Scientist: The target is a bacterial pyridoxamine 5'-phosphate oxidase family protein.

Target sequence: MNEENDLRKQLHELLEDQRLAVISTRTGDQPYSNLICFAPSNDLRHILFATTRATRKYANLMKESQIALLVDNRSHGPADPFRALALTALGKAVELKGTEAEQARGIYIARHPHLQEFVSSPSTALFRMNVEKYILVRRFQDVIELQVTP

Starting minibinder: SDELEELIREVFDENSPEFKIALSLAKFIENDPDLREMMRNALLYVKGKIEEGKYSEEELFRIRIDALEQVFI

Colleague: Every structure and binding outcome here is a computed prediction, not a measurement.

Scientist: Is the binder mutation N31E favourable or unfavourable for binding?

Colleague: Neither; it is predicted to be neutral. Position 31 lies in a loop, where neither the amide nor the acid makes steady contact with the target. The parent sequence stays.

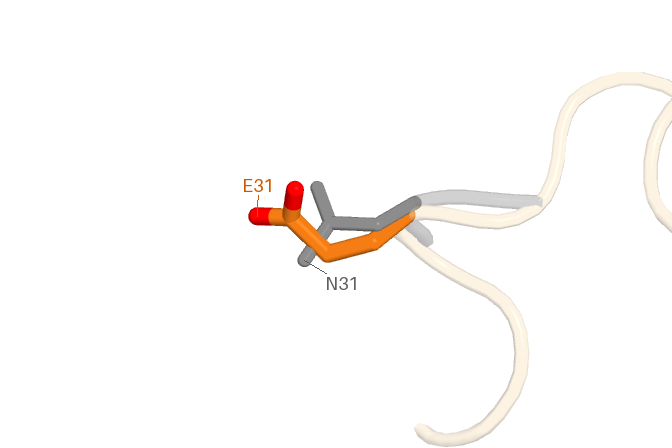
N31E, with no target residue near enough to draw; close-ups show old side chains in gray, new ones in orange and target residues in blue. Here and below, any dashes link polar atoms that lie close in one sampled model; the text follows the consensus of the predictions, so the two can differ.

Scientist: If L25V were built, would it beat the parent sequence?

Colleague: The prediction says yes, so it becomes the parent. Neither side chain at this helix 2 position steadily touches the target. Elsewhere, binder I21 gains contact with target T52 and binder F72 with target I36, while binder I73 leaves target F118. The smaller valine may help indirectly, by letting the binder settle differently.

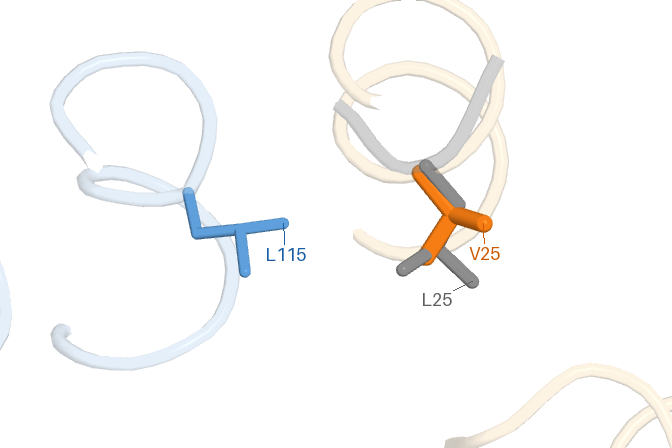
L25V beside target L115.

Scientist: Would ordering F28K/E69I give me a better binder?

Colleague: No, a far worse one is predicted. In the parent, F28 on helix 2 nestles among target R19, C37, H112, H114 and L115. E69 on helix 4 hydrogen-bonds to target Y32 and the backbone of R56 and K57, and forms a salt bridge with K57. The mutant cannot be placed reliably, but swapping a ring for a charge and a charge for a hydrocarbon plausibly upsets both sites.

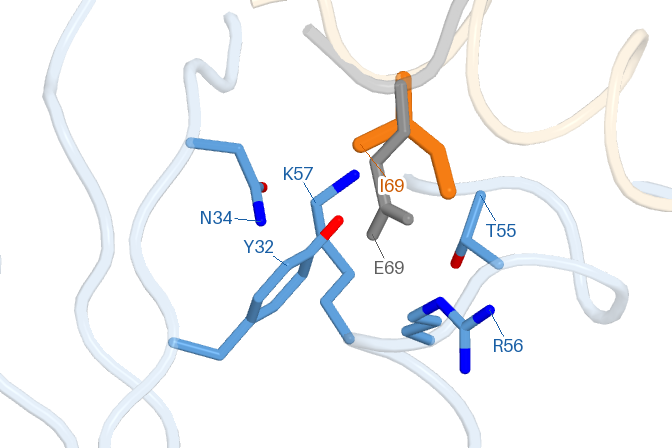
E69I, laid onto the parent's pose, with target Y32, N34, T55, R56 and K57.

Scientist: I need something at least as good as the parent. Does F28N/L35F clear that bar?

Colleague: No, it is predicted to fall short. Asparagine hydrogen-bonds to target R19 but gives up C37 and H112. On helix 3, the binder's new F35 keeps target L20 and adds the target's own L35. Losing the ring at 28 may outweigh that gain.

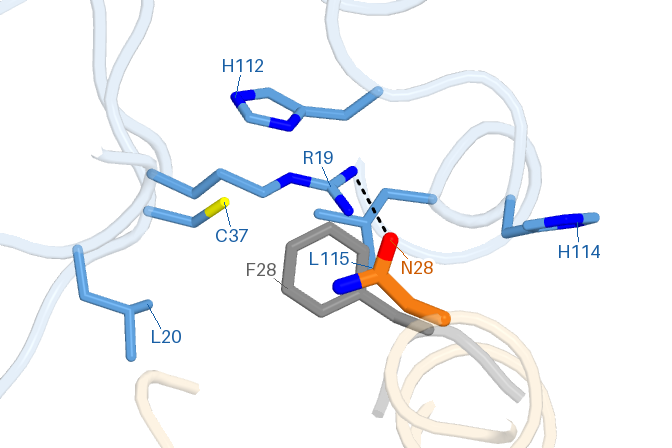
F28N with target R19, L20, C37, H112, H114 and L115.

Scientist: Would F28M/R62Q be worth keeping?

Colleague: No, predicted binding declines. Methionine still touches target R19, C37 and L115, but loses both histidines and the backbone hydrogen bond to R19. On helix 4, glutamine removes a positive charge near target R56, yet only grazes A54, whose backbone the arginine hydrogen-bonds. Either mutation could be responsible.

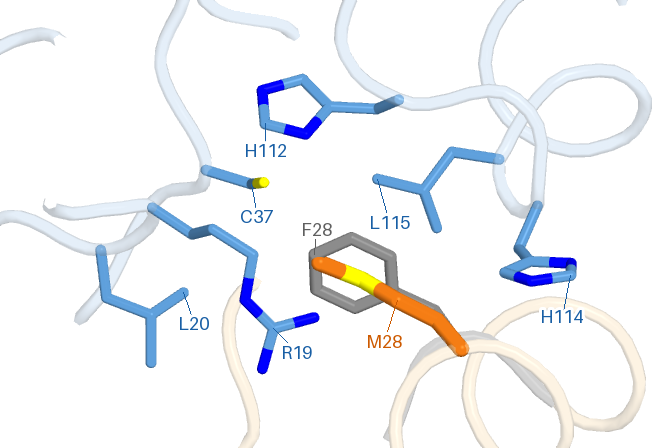
F28M with target R19, L20, C37, H112, H114 and L115.

Scientist: True or false: S24F/F28L strengthens binding.

Colleague: False; modelled binding gets far weaker. The parent's S24, on helix 2, hydrogen-bonds to the backbone of target H114 and F118, which phenylalanine's side chain cannot do. The new ring lies against H114 and L115, former partners of F28, while L28 reaches only target L20. The ring apparently fails to make up for either loss.

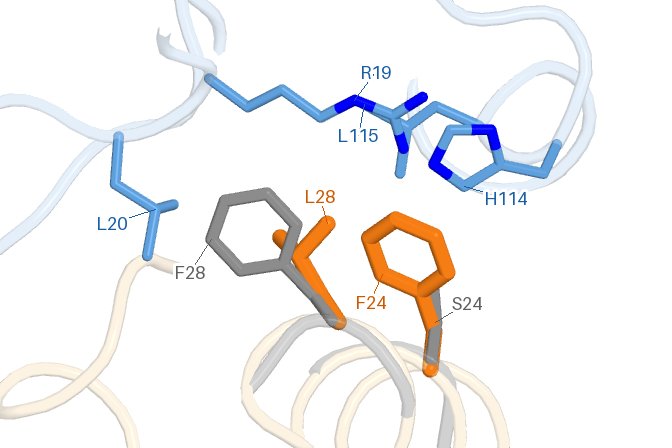
S24F/F28L, with the old binder laid onto the new pose, near target R19, L20, H114 and L115.

Scientist: Does E69Q help or hurt?

Colleague: It hurts badly in the prediction. Glutamine keeps the hydrogen bonds to target Y32 and the R56 backbone, but loses both the salt bridge and the backbone bond to K57. Since it is nearly glutamate's shape, the negative charge probably matters beside these basic residues.

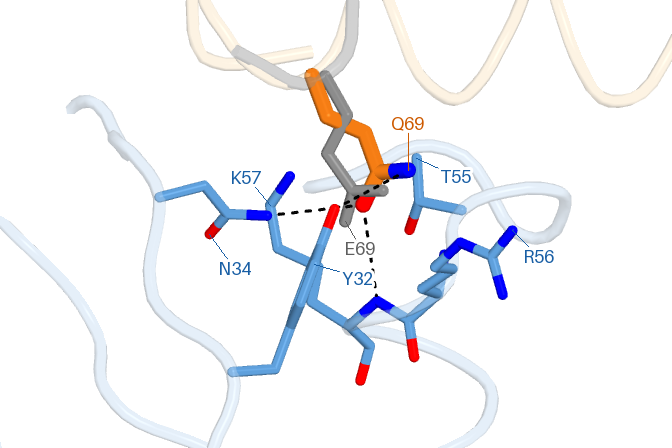
E69Q with target Y32, N34, T55, R56 and K57.

Scientist: Would a P17E/F72I mutant outperform the parent?

Colleague: Yes, it is expected to, and both mutations carry forward. On helix 2, proline's contact with target S123 gives way to a glutamate that hydrogen-bonds to S121 and rests against P122. In the terminal loop, F72 touches target L20, L35, I36, C37 and L115, whereas isoleucine keeps only L20. The new hydrogen bond may help, but I cannot divide the credit.

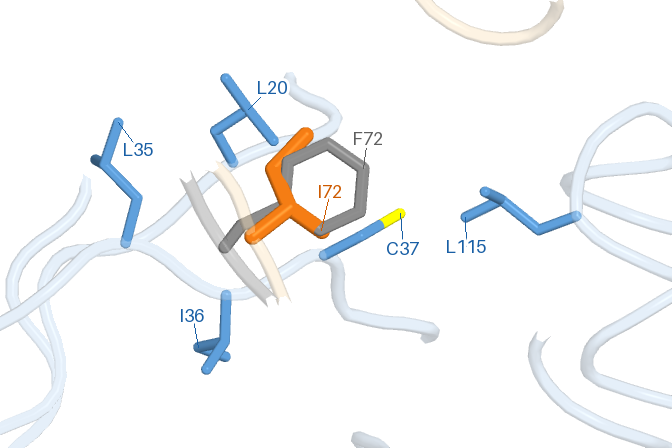
F72I with target L20, L35, I36, C37 and L115.

Scientist: Would ordering N31E on this parent get me a better binder?

Colleague: No, an equivalent one is predicted, so the parent stays. The loop position still has no lasting partner. Binder D34 picks up a hydrogen bond to target H76, without evident benefit.

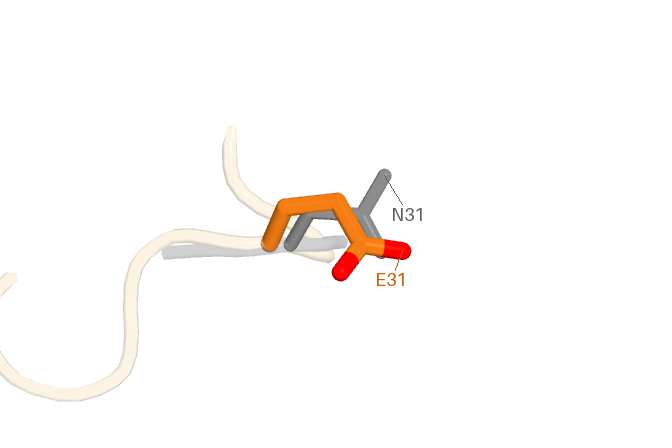
N31E, with no target residue close enough to show.

Scientist: Does E17Q/F28V at least match the parent?

Colleague: No, it falls far short in the model. Glutamine keeps the bond to target S121 but leaves P122. Valine touches only target H114 and L115, losing R19, L20, C37 and H112, and binder S24 loses its bond to the H114 backbone. I suspect valine is too small for the ring's space, though E17Q may contribute.

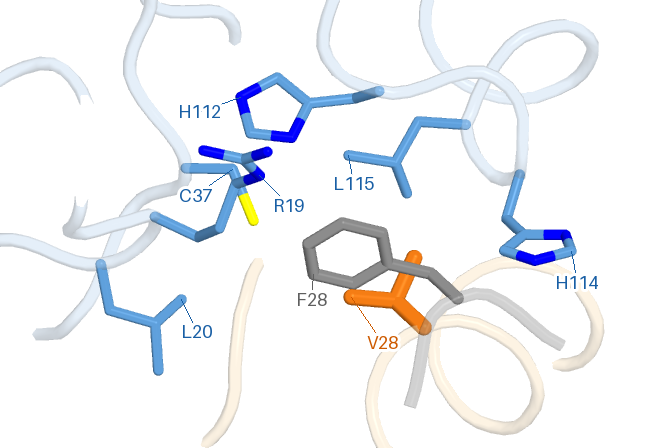
F28V with target R19, L20, C37, H112, H114 and L115.

Scientist: If I adopt F28M/I72F, is it worth keeping?

Colleague: No, predicted binding drops sharply. Restoring F72 recovers its broad hydrophobic contact with the target. Methionine keeps R19 and L115 and gains H114, but loses L20, C37 and H112. A flexible chain may fill that site less well than a flat ring, although undoing F72I could also cost something.

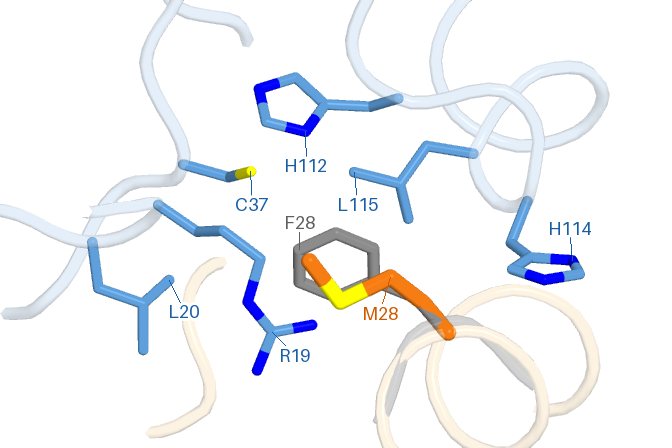
F28M amid target R19, L20, C37, H112, H114 and L115.

Scientist: True or false: E69N tightens binding.

Colleague: False; it is predicted to be far weaker. The shorter, neutral asparagine hydrogen-bonds to target Y32, N34 and K57, but loses the salt bridge and contact with R56. Binder Q70 also loses its bond to Y32. As with glutamine, hydrogen bonds seem a poor substitute for the charge.

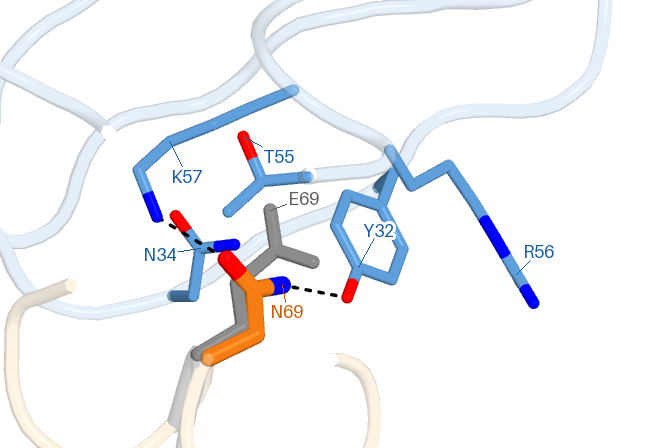
E69N with target Y32, N34, T55, R56 and K57.

Scientist: Is E17K/E69Q favourable or unfavourable?

Colleague: Strongly unfavourable, by prediction, and no trustworthy bound structure emerges. It reverses the charge beside target S121 and removes the acid that pairs with K57. E69Q alone is very damaging in an earlier parent, so this says little about lysine at 17.

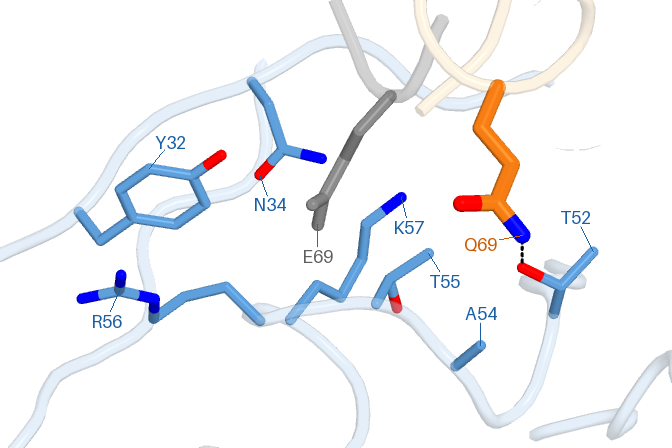
E69Q with target Y32, N34, T52, A54, T55, R56 and K57.

Scientist: Suppose L35M/Q70R were built. Would it beat the parent?

Colleague: Yes, according to the model, and it becomes the parent. The binder's longer, flexible M35 keeps target L20 and also reaches target L35. On helix 4, R70 gives up glutamine's hydrogen bond to target Y32 and only brushes target L35. Binder I72 shifts from L20 to L115. Wider hydrophobic coverage may explain the gain, but neither mutation appears alone.

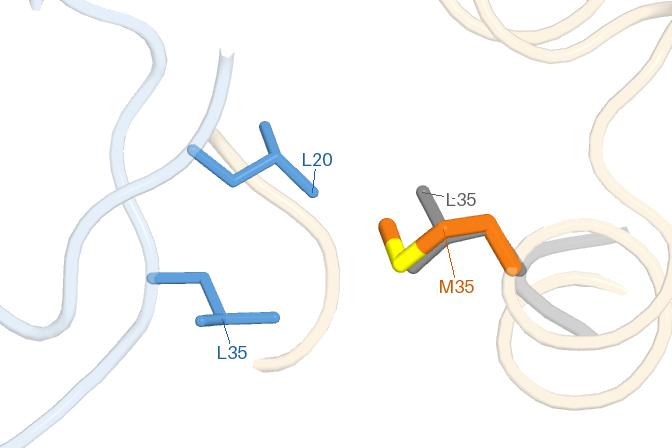
Binder L35M with target L20 and L35.

Scientist: Would ordering N31E now improve on what I have?

Colleague: No, predicted binding is about equal, and the parent stands. Position 31 again makes no steady contact. Neighbouring binder E30 loses a hydrogen bond to target H114, apparently at little cost.

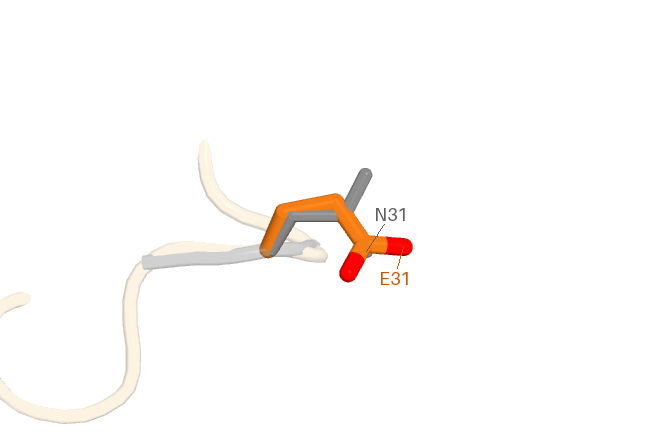
N31E, with no target residue within drawing range.

Scientist: Is D34N at least as good as the parent?

Colleague: Yes, it is expected to match it, but does not replace it. Neither residue at this helix 3 position holds on to the target, so the charge seems dispensable. The binder's E30 bond to target H114 disappears here too.

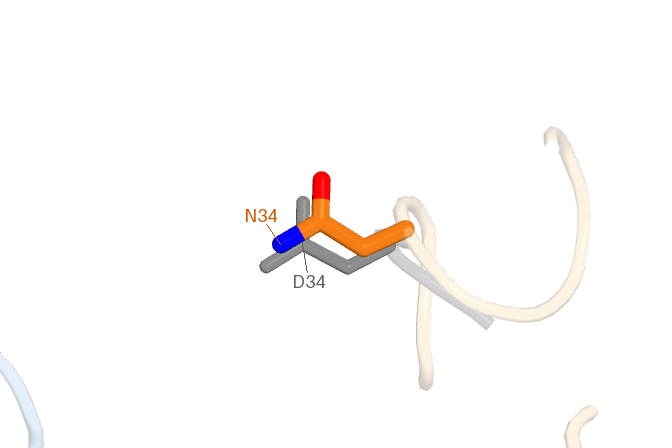
Binder D34N, with no target residue near enough to draw.

Scientist: Would I29T be worth adopting?

Colleague: Not especially; predicted binding barely changes. This helix 2 position has no steady target contact either way. Binder D32 gains a salt bridge to target R19, and binder M38 replaces M35 against target L35, while binder F28 leaves H112. These shifts may cancel, and the parent stays.

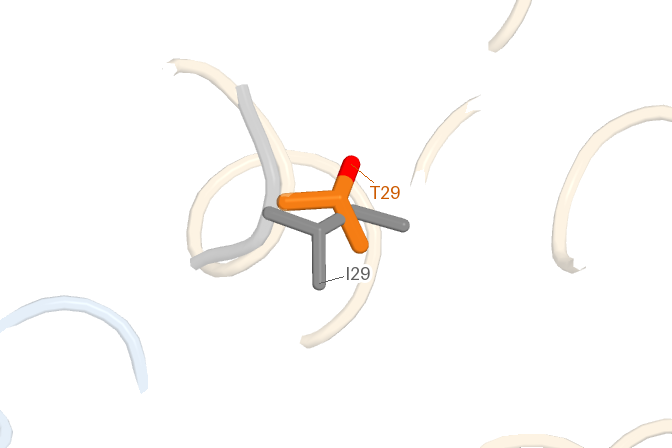
I29T, with no target residue close enough to show.

Scientist: Which design is best overall?

Colleague: The one carrying L25V, P17E/F72I and L35M/Q70R. It has a confidently modelled interface and is predicted to bind far better than the start.

Final sequence: SDELEELIREVFDENSEEFKIALSVAKFIENDPDMREMMRNALLYVKGKIEEGKYSEEELFRIRIDALERVII

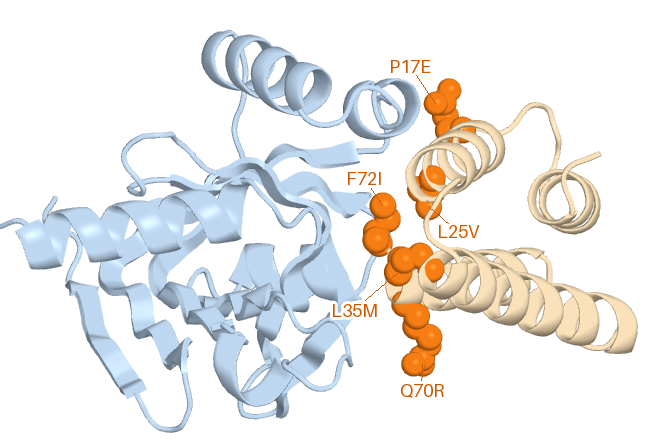
The final complex, with the target pale blue, the binder pale orange and side chains that differ from the start as orange spheres.

Scientist: What does this target want from a binder?

Colleague: The predictions favour glutamate at binder position 69, pairing with target K57 and hydrogen-bonding to Y32 and nearby backbone. They also favour phenylalanine at 28, among target R19, L20, C37, H112 and L115. Every mutant replacing it fares worse, though each carries a second mutation.

Around these, the best design has a small hydrogen-bonding S24 against target backbone, E17 bonding to target S121, and R62 bonding to the A54 backbone. Hydrophobic binder residues supply the rest: I21 and I73 on target F118, F61 and I65 on A54, M35 on L20 and L35, and I72 on L115. Valine is favoured over leucine at 25, probably indirectly.

The predictions argue against neutralising 69, replacing the ring at 28 and, less certainly, adding bulk at 24. The mutations at binder positions 29, 31 and 34 make little predicted difference.